Design review: a 68-residue minibinder against a lumazine-binding protein

The target is a lumazine-binding protein from Pseudomonadota, and the sequence shown may be only one domain of it.

Target sequence: MTQTQAVTALIDDYFNLAYEPKSRDFDTIFHPSCLIQWVDEGQLRTLSSQEYAALINGRQSPRSTGAPRDEAILSMAHVSDGLSTATVRVRIGNKLFNDHFVMHKIEGSWLIATKASAVVRTFD

Starting binder sequence: MKVEKETIDENGEFVIVRIPTEGYSKEEIEKLAKEQLEKYKKEYGEKYPDANAEYDKKRNQIKIVLEK

Computed backbone of the complex, before any changes:
Amino acid sequence: MTQTQAVTALIDDYFNLAYEPKSRDFDTIFHPSCLIQWVDEGQLRTLSSQEYAALINGRQSPRSTGAPRDEAILSMAHVSDGLSTATVRVRIGNKLFNDHFVMHKIEGSWLIATKASAVVRTFD
Amino acid sequence: MKVEKETIDENGEFVIVRIPTEGYSKEEIEKLAKEQLEKYKKEYGEKYPDANAEYDKKRNQIKIVLEK
């Protein structure tokens, strides 16, 4: 499996987790030390991996509400054999996000170690 | 073999094609992977000459990646 193949598989697992949390194991996607960040009202918000897992599991999933699915990989870069970044588009409920990922290969597995998110559209 | 419901990401740096394999035998998957790789090499291979196809059994799909 090439690095592009492996990183794409990880991102697709995230898309499925985001759409329906029961469909994937969070810990196979996000490293326990992962930080999830966005800006809210001019302030940088940060969640730990555990806090983000609780958020995902505590909300109504897009699948459960019948929300449309809209996702794509917008760019990908391989910084080294064990480090990649990507920008993706993903719809969660009525919001469309651009997410930027930092992903590391750790003990033979690729995991997300940073997710920086911005809302780029809100649907009515 | 007829392919339905594939998805394609193309962004100027790579092309990623995802082909579902649900209901196909191992022999059908191997044949489909070869056929679809050649199809996408013809379509995208001038711009993206580094092409590969892999079967992802865990995710039940053939994934074709073409890169510069």

Every structure here is a computer model, and every binding effect was predicted by scoring such models, not measured.

Trial 1 made a single substitution, Q61Y, on the binder's fourth strand. The old Gln61 had only a marginal contact with the target's Asp12. The binder bearing Q61Y was predicted to engage the target far more tightly than the template did, and it became the new template. In the model, Tyr61 lay against Asp12 and hydrogen-bonded to it. A likely reason is that tyrosine offers both a broad ring and a hydroxyl, so it can fill space and still satisfy a polar neighbor.

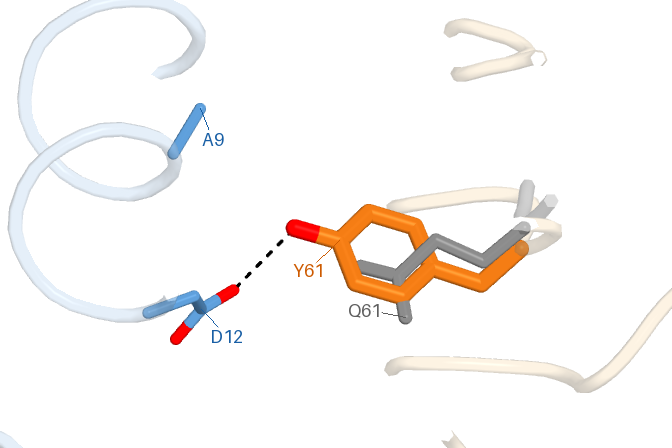
Close-up of Q61Y, with the old side chain in gray, the new one in orange and target residues Ala9 and Asp12 in blue. Each close-up shows one of several predicted models, with close polar atoms joined by dashes; the text follows the consensus of the predictions, so the two can differ.

Trial 2 combined R59Y and E67D. Binder Arg59, in a loop, had rested on target Ala9 and formed a salt bridge with Asp13. Binder Glu67, on strand 4, had touched target Thr4 and hydrogen-bonded to it. The predicted affinity class for the pair was badly compromised, and the template stayed. The model gave no trustworthy placement, so there are no new contacts to read. Tyrosine cannot supply arginine's positive charge opposite Asp13, which may be part of the cost, but the two changes were not separated.

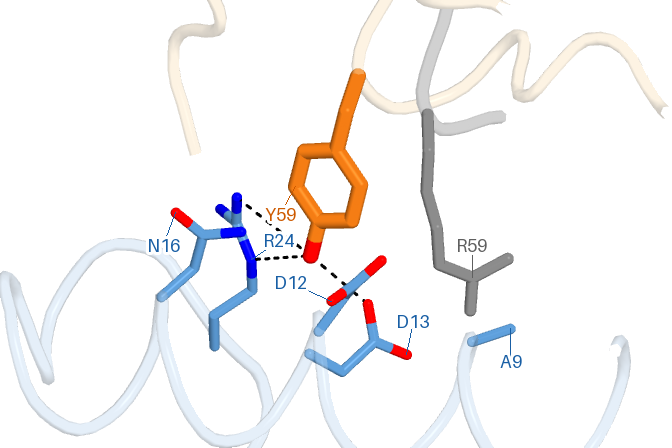
Close-up of R59Y, with target residues Ala9, Asp12, Asp13, Asn16 and Arg24.

Trial 3 combined I16D and E67M. Binder Ile16, on strand 2, had sat against target Thr8, while Glu67 held its contacts with Thr4. The predicted binding outlook was strongly negative, and the template was kept. Again the modelled binder did not settle reliably. One substitution put a charge where a greasy side chain had been, and the other removed a charged group that had been hydrogen-bonding. Either could have hurt.

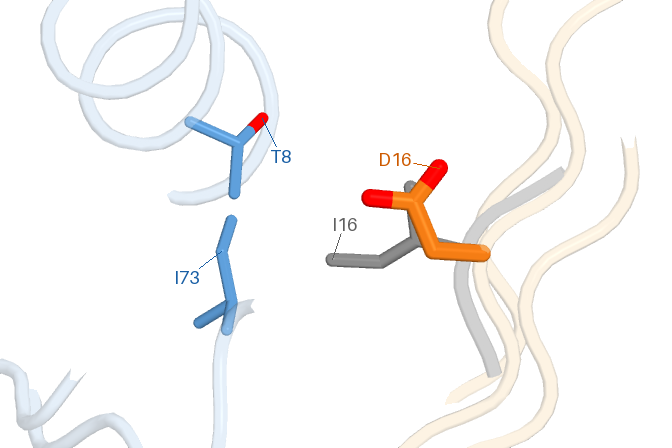
Close-up of I16D, the variant laid onto the earlier design's pose, with target residues Thr8 and Ile73.

Trial 4 combined D9Y and R59N. Binder Asp9, on strand 1, had lain on target Ala72 and hydrogen-bonded to the backbone of Ile73; Arg59 had its contacts with Ala9 and Asp13. The double variant was predicted to engage the target about as tightly as the template did, so it was not carried forward. The pose shifted. Tyr9 now covered target Ile73, Leu74, Ser75 and Met76 and hydrogen-bonded to the backbone of Met76, while Asn59 touched Asp12 and hydrogen-bonded to Asp13, Asn16 and Arg24. These new contacts may have made up for the lost salt bridge.

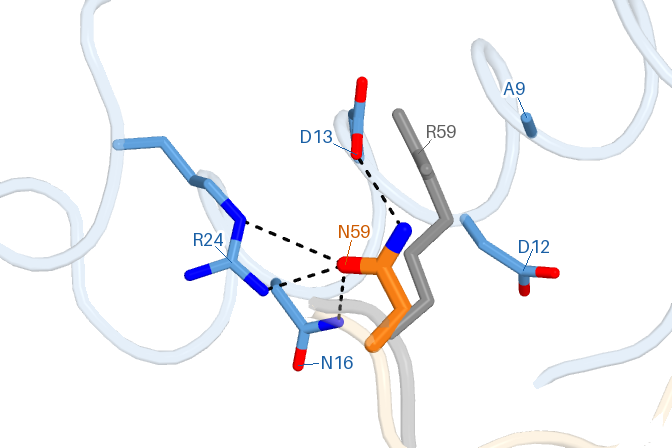
Close-up of R59N, the old binder laid onto the new pose, with target residues Ala9, Asp12, Asp13, Asn16 and Arg24.

Trial 5 combined R18A and V65I. Binder Arg18, on strand 2, had paired with target Asp12 through a salt bridge, and binder Val65, on strand 4, had nestled against target Thr4 and Gln5. The affinity class was predicted to be heavily compromised, and the template stood. No dependable pose emerged. Alanine has no charge to offer Asp12, which is the likelier problem, though the larger isoleucine was not tested alone.

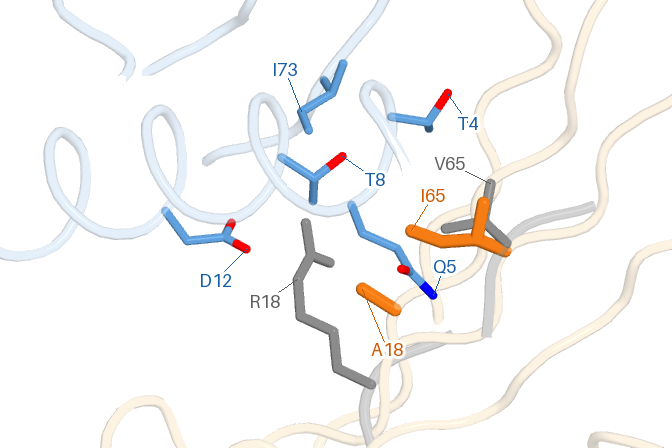
Close-up of V65I and R18A, with target residues Thr4, Gln5, Thr8, Asp12 and Ile73.

Trial 6 combined E30K and K31E, swapping two neighboring charges on the binder's first helix. Neither old residue had a lasting contact with the target. The predicted binding outlook was positive, and both substitutions were carried forward. The new side chains did not reach the target either; the only change was that Arg59 now also lay against Asp13. The contacts do not explain the gain.

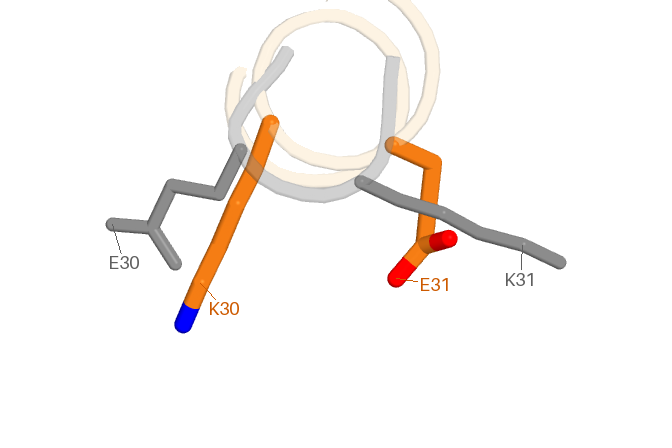
Close-up of E30K and K31E, with no target residue close enough to be drawn.

Trial 7 combined Y40R, E54D and K63I. Helix residue Tyr40 had no lasting target contact. Glu54, on strand 3, had touched target Met1 and Gln5 and hydrogen-bonded to the backbone of Thr2. Lys63, on strand 4, had touched Gln5, hydrogen-bonded to Gln5 and Thr8, and formed a salt bridge with Asp12. The triple variant was predicted to engage the target far less tightly than the template did, and was dropped. Asp54 kept to Met1, and Ile63 lay on Gln5 and Thr8 without the salt bridge. That loss is an obvious suspect, but this trial cannot convict it.

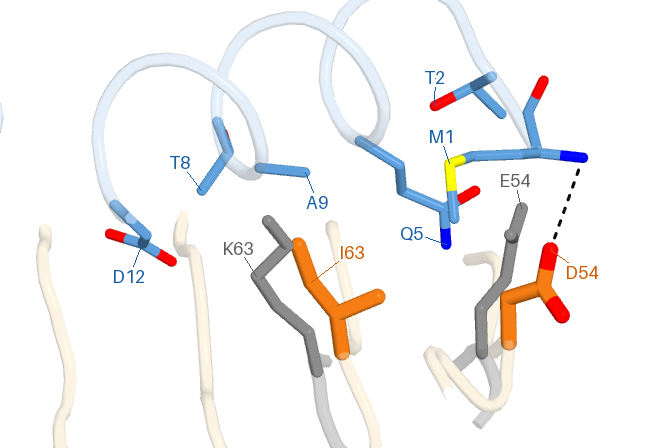
Close-up of K63I and E54D, with target residues Met1, Thr2, Gln5, Thr8, Ala9 and Asp12.

Trial 8 kept Lys63 and combined only Y40R and E54D, starting from the same contacts. The affinity class was again predicted to be severely compromised, and the template remained. Arg40 still made no lasting contact, and Asp54 touched only Gln5. So K63I was not needed for the poor result. The shorter aspartate may reach less well, but Y40R could equally be to blame.

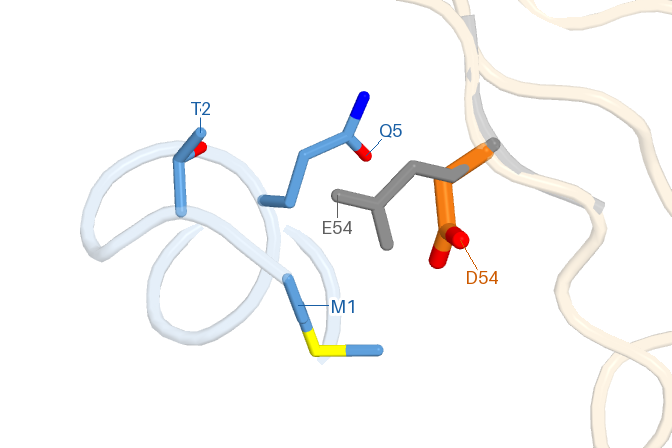
Close-up of E54D, with target residues Met1, Thr2 and Gln5.

Trial 9 paired E54D with E10K instead. Binder Glu10, on strand 1, had no lasting target contact; Glu54 had those already described. The binding outlook was predicted to be positive, and both substitutions entered the template. Asp54 again touched only Gln5, and Lys10 touched nothing on the target. Since other contacts were lost as well, the contacts do not account for the improvement. It does show that E54D can be tolerated in the right company.

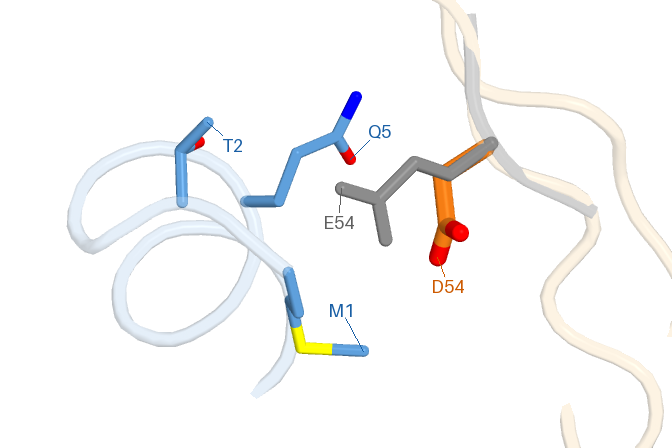
Close-up of E54D, with target residues Met1, Thr2 and Gln5.

Trial 10 combined R18P and V65M, at the positions facing Asp12 and the Thr4–Gln5 pair. The double variant was predicted to engage the target far less tightly than the template did, and was set aside. The model could not place it with confidence. Proline, like alanine before it, lacks the charge to pair with Asp12, and it also tends to disrupt strands. The share owed to methionine is unknown.

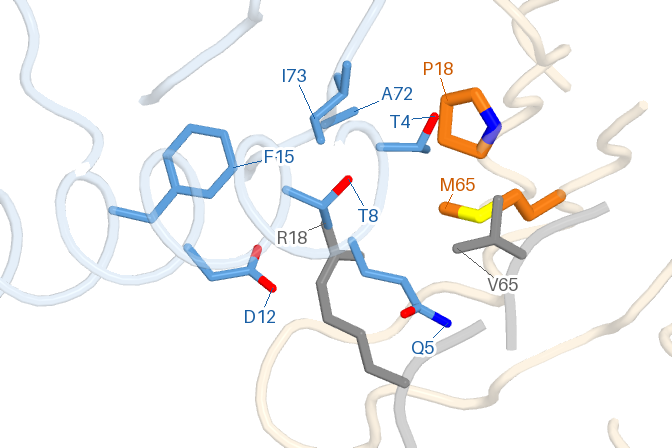
Close-up of V65M and R18P, with target residues Thr4, Gln5, Thr8, Asp12, Phe15, Ala72 and Ile73.

Trial 11 combined Y40R and K63I. Tyr40 had no lasting contact, and Lys63 still had its hydrogen bond to Thr8 and salt bridge with Asp12. The affinity class was predicted to be improved, and both were carried forward. Ile63 kept its backbone hydrogen bond to Gln5 and lay on Gln5 and Thr8. This binder differs from the trial 7 variant only by E10K, so in this setting Lys10 appears to matter a great deal, though no contact shows why.

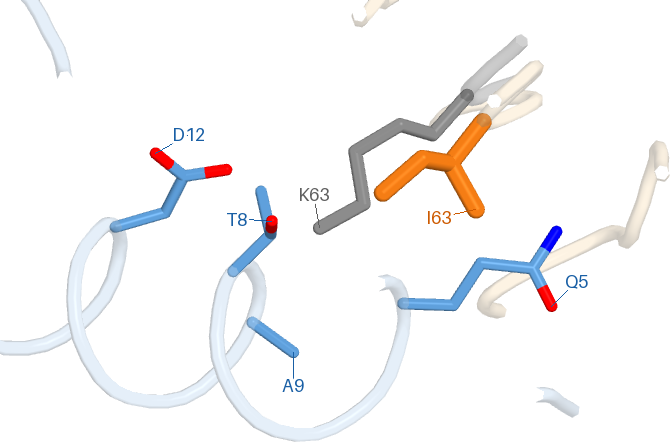
Close-up of K63I, with target residues Gln5, Thr8, Ala9 and Asp12.

Trial 12 combined R18S, N52T and I63L. Arg18 had its salt bridge with Asp12, Asn52 on strand 3 touched Thr2 and made a backbone hydrogen bond to Gln5, and Ile63 lay on Gln5 and Thr8. The predicted binding outlook was strongly negative, and the template held. No reliable pose was found. Loss of the charge at position 18 is again a plausible cause, with the other two changes unresolved.

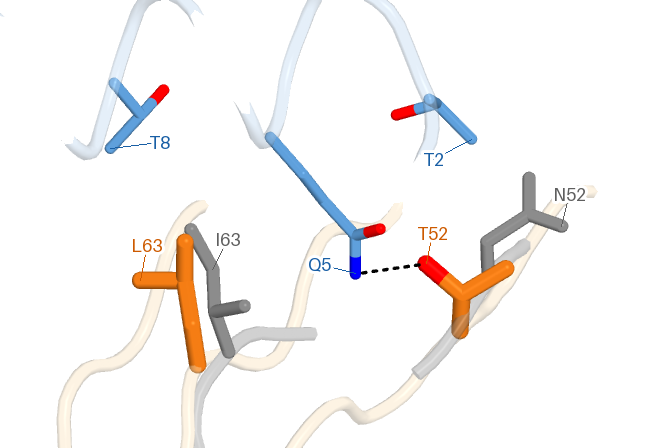
Close-up of I63L and N52T, with target residues Thr2, Gln5 and Thr8.

Trial 13 combined P20D, on strand 2, with Y44L, on the helix, and I64V, on strand 4. None of the old residues had a lasting target contact. The triple variant was predicted to engage the target more tightly than the template did, and became the new template. None of the new side chains touched the target, and Asp54 lost its contact with Met1. The contacts offer no explanation; the effect may lie within the binder itself.

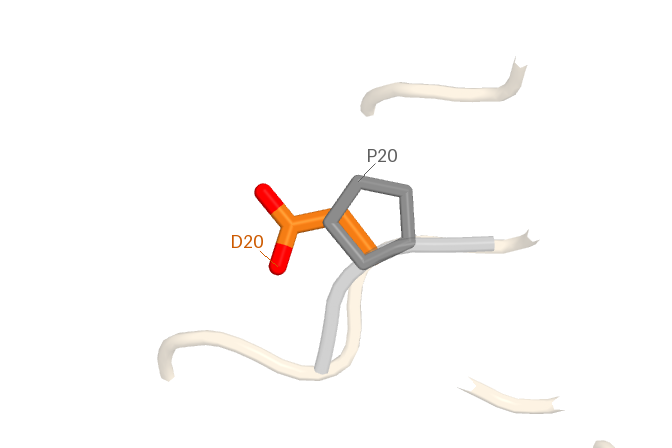
Close-up of P20D, with no target residue close enough to be drawn.

Trial 14 combined D9S and R59Q. Asp9 had rested on Ala72 and Ile73 and hydrogen-bonded to the backbone of Ile73; Arg59 had its salt bridge with Asp13. The affinity class was predicted to be greatly compromised, and the template stayed. Ser9 only grazed Ile73, while Gln59 hydrogen-bonded to Asp13, Arg24 and the backbone of Ala9. Serine's small size and glutamine's missing charge are both plausible reasons.

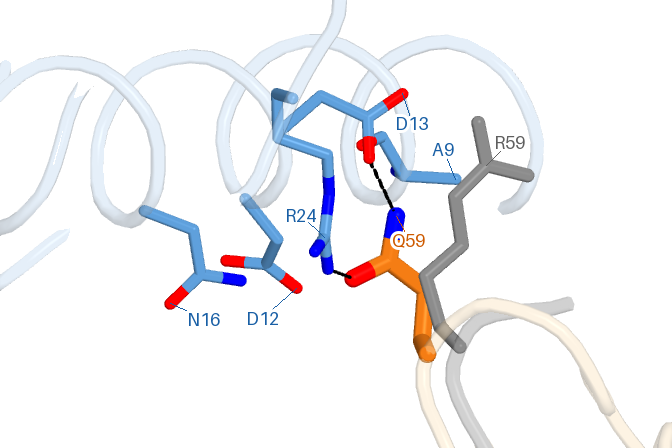
Close-up of R59Q, with target residues Ala9, Asp12, Asp13, Asn16 and Arg24.

Trial 15 combined R59N and E67I, replacing the partners of Asp13 and Thr4. The binding outlook was predicted to be strongly negative, and the template was retained. The binder took up a different pose: Asn59 had no lasting contact, and Ile67 lay against target Leu55, Gly58 and Arg59. Isoleucine cannot hydrogen-bond to Thr4 through its side chain, which may have helped loosen the original arrangement.

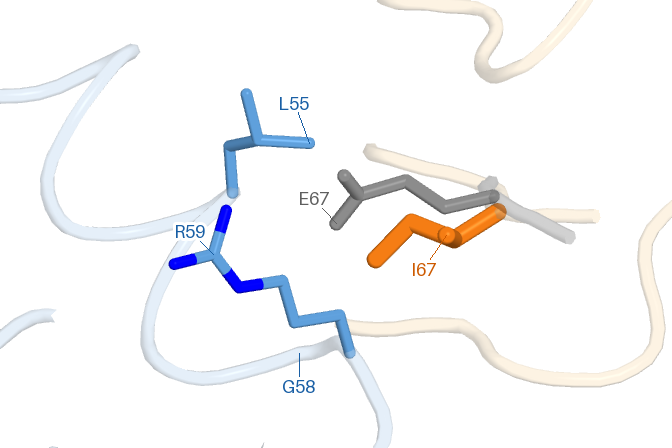
Close-up of E67I, the old binder laid onto the new pose, with target residues Leu55, Gly58 and Arg59.

Trial 16 combined D9Q and Y61R. Asp9 had its contacts with Ala72 and Ile73, and Tyr61 had lain on Asp12 and hydrogen-bonded to it. The double variant was predicted to engage the target less tightly than the template did, and was not adopted. Yet Gln9 repeated the contacts of Asp9, and Arg61 formed a salt bridge with Asp12. The contacts do not explain the decline.

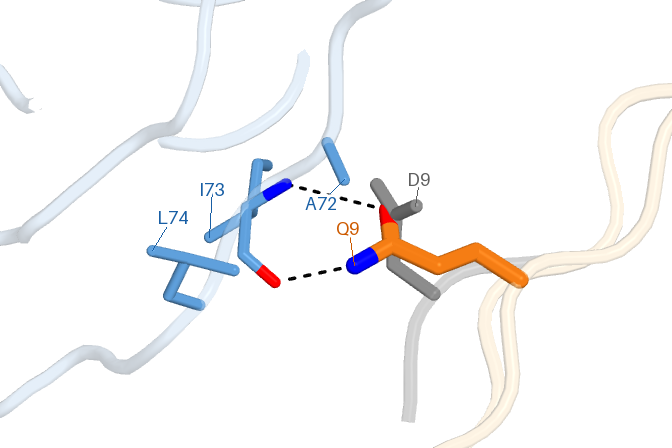
Close-up of D9Q, with target residues Ala72, Ile73 and Leu74.

The best design overall was therefore the one from trial 13, predicted to bind far better than the starting binder.

Final binder sequence: MKVEKETIDKNGEFVIVRIDTEGYSKEEIKELAKEQLEKRKKELGEKYPDANADYDKKRNYIIVVLEK

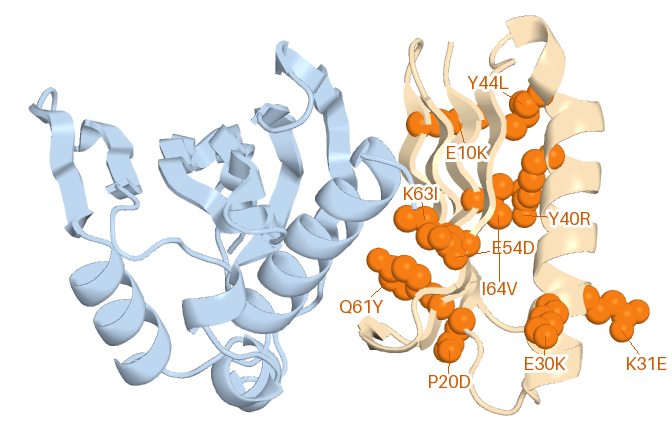
The whole final complex, with the target in pale blue, the binder in pale orange and the side chains that differ from the start as orange spheres.

For this target, the predictions favor a binder that answers the acidic pair Asp12 and Asp13. Keep arginine at 18: alanine, proline and serine all fared far worse, though always alongside other changes. Keep arginine at 59 too; tyrosine, glutamine and asparagine did poorly, except when asparagine came with D9Y and a shifted pose. Position 61 wants tyrosine against Asp12, the one gain here that a single substitution isolates.

Near Thr4, keep glutamate at 67. Aspartate, methionine and isoleucine all appeared in much weaker variants, again never alone. Position 65 suits a compact greasy residue such as valine, and 16 suits isoleucine, with less certainty. Isoleucine at 63 and aspartate at 54 are acceptable with lysine at 10, but were part of a far weaker variant without it. At 9, aspartate remains the safest choice: tyrosine came out even, and serine and glutamine appeared in weaker pairs.

Avoid stripping charge from 18 or 59, and avoid judging a substitution by its contacts alone, since several predicted gains came from residues that never touch the target.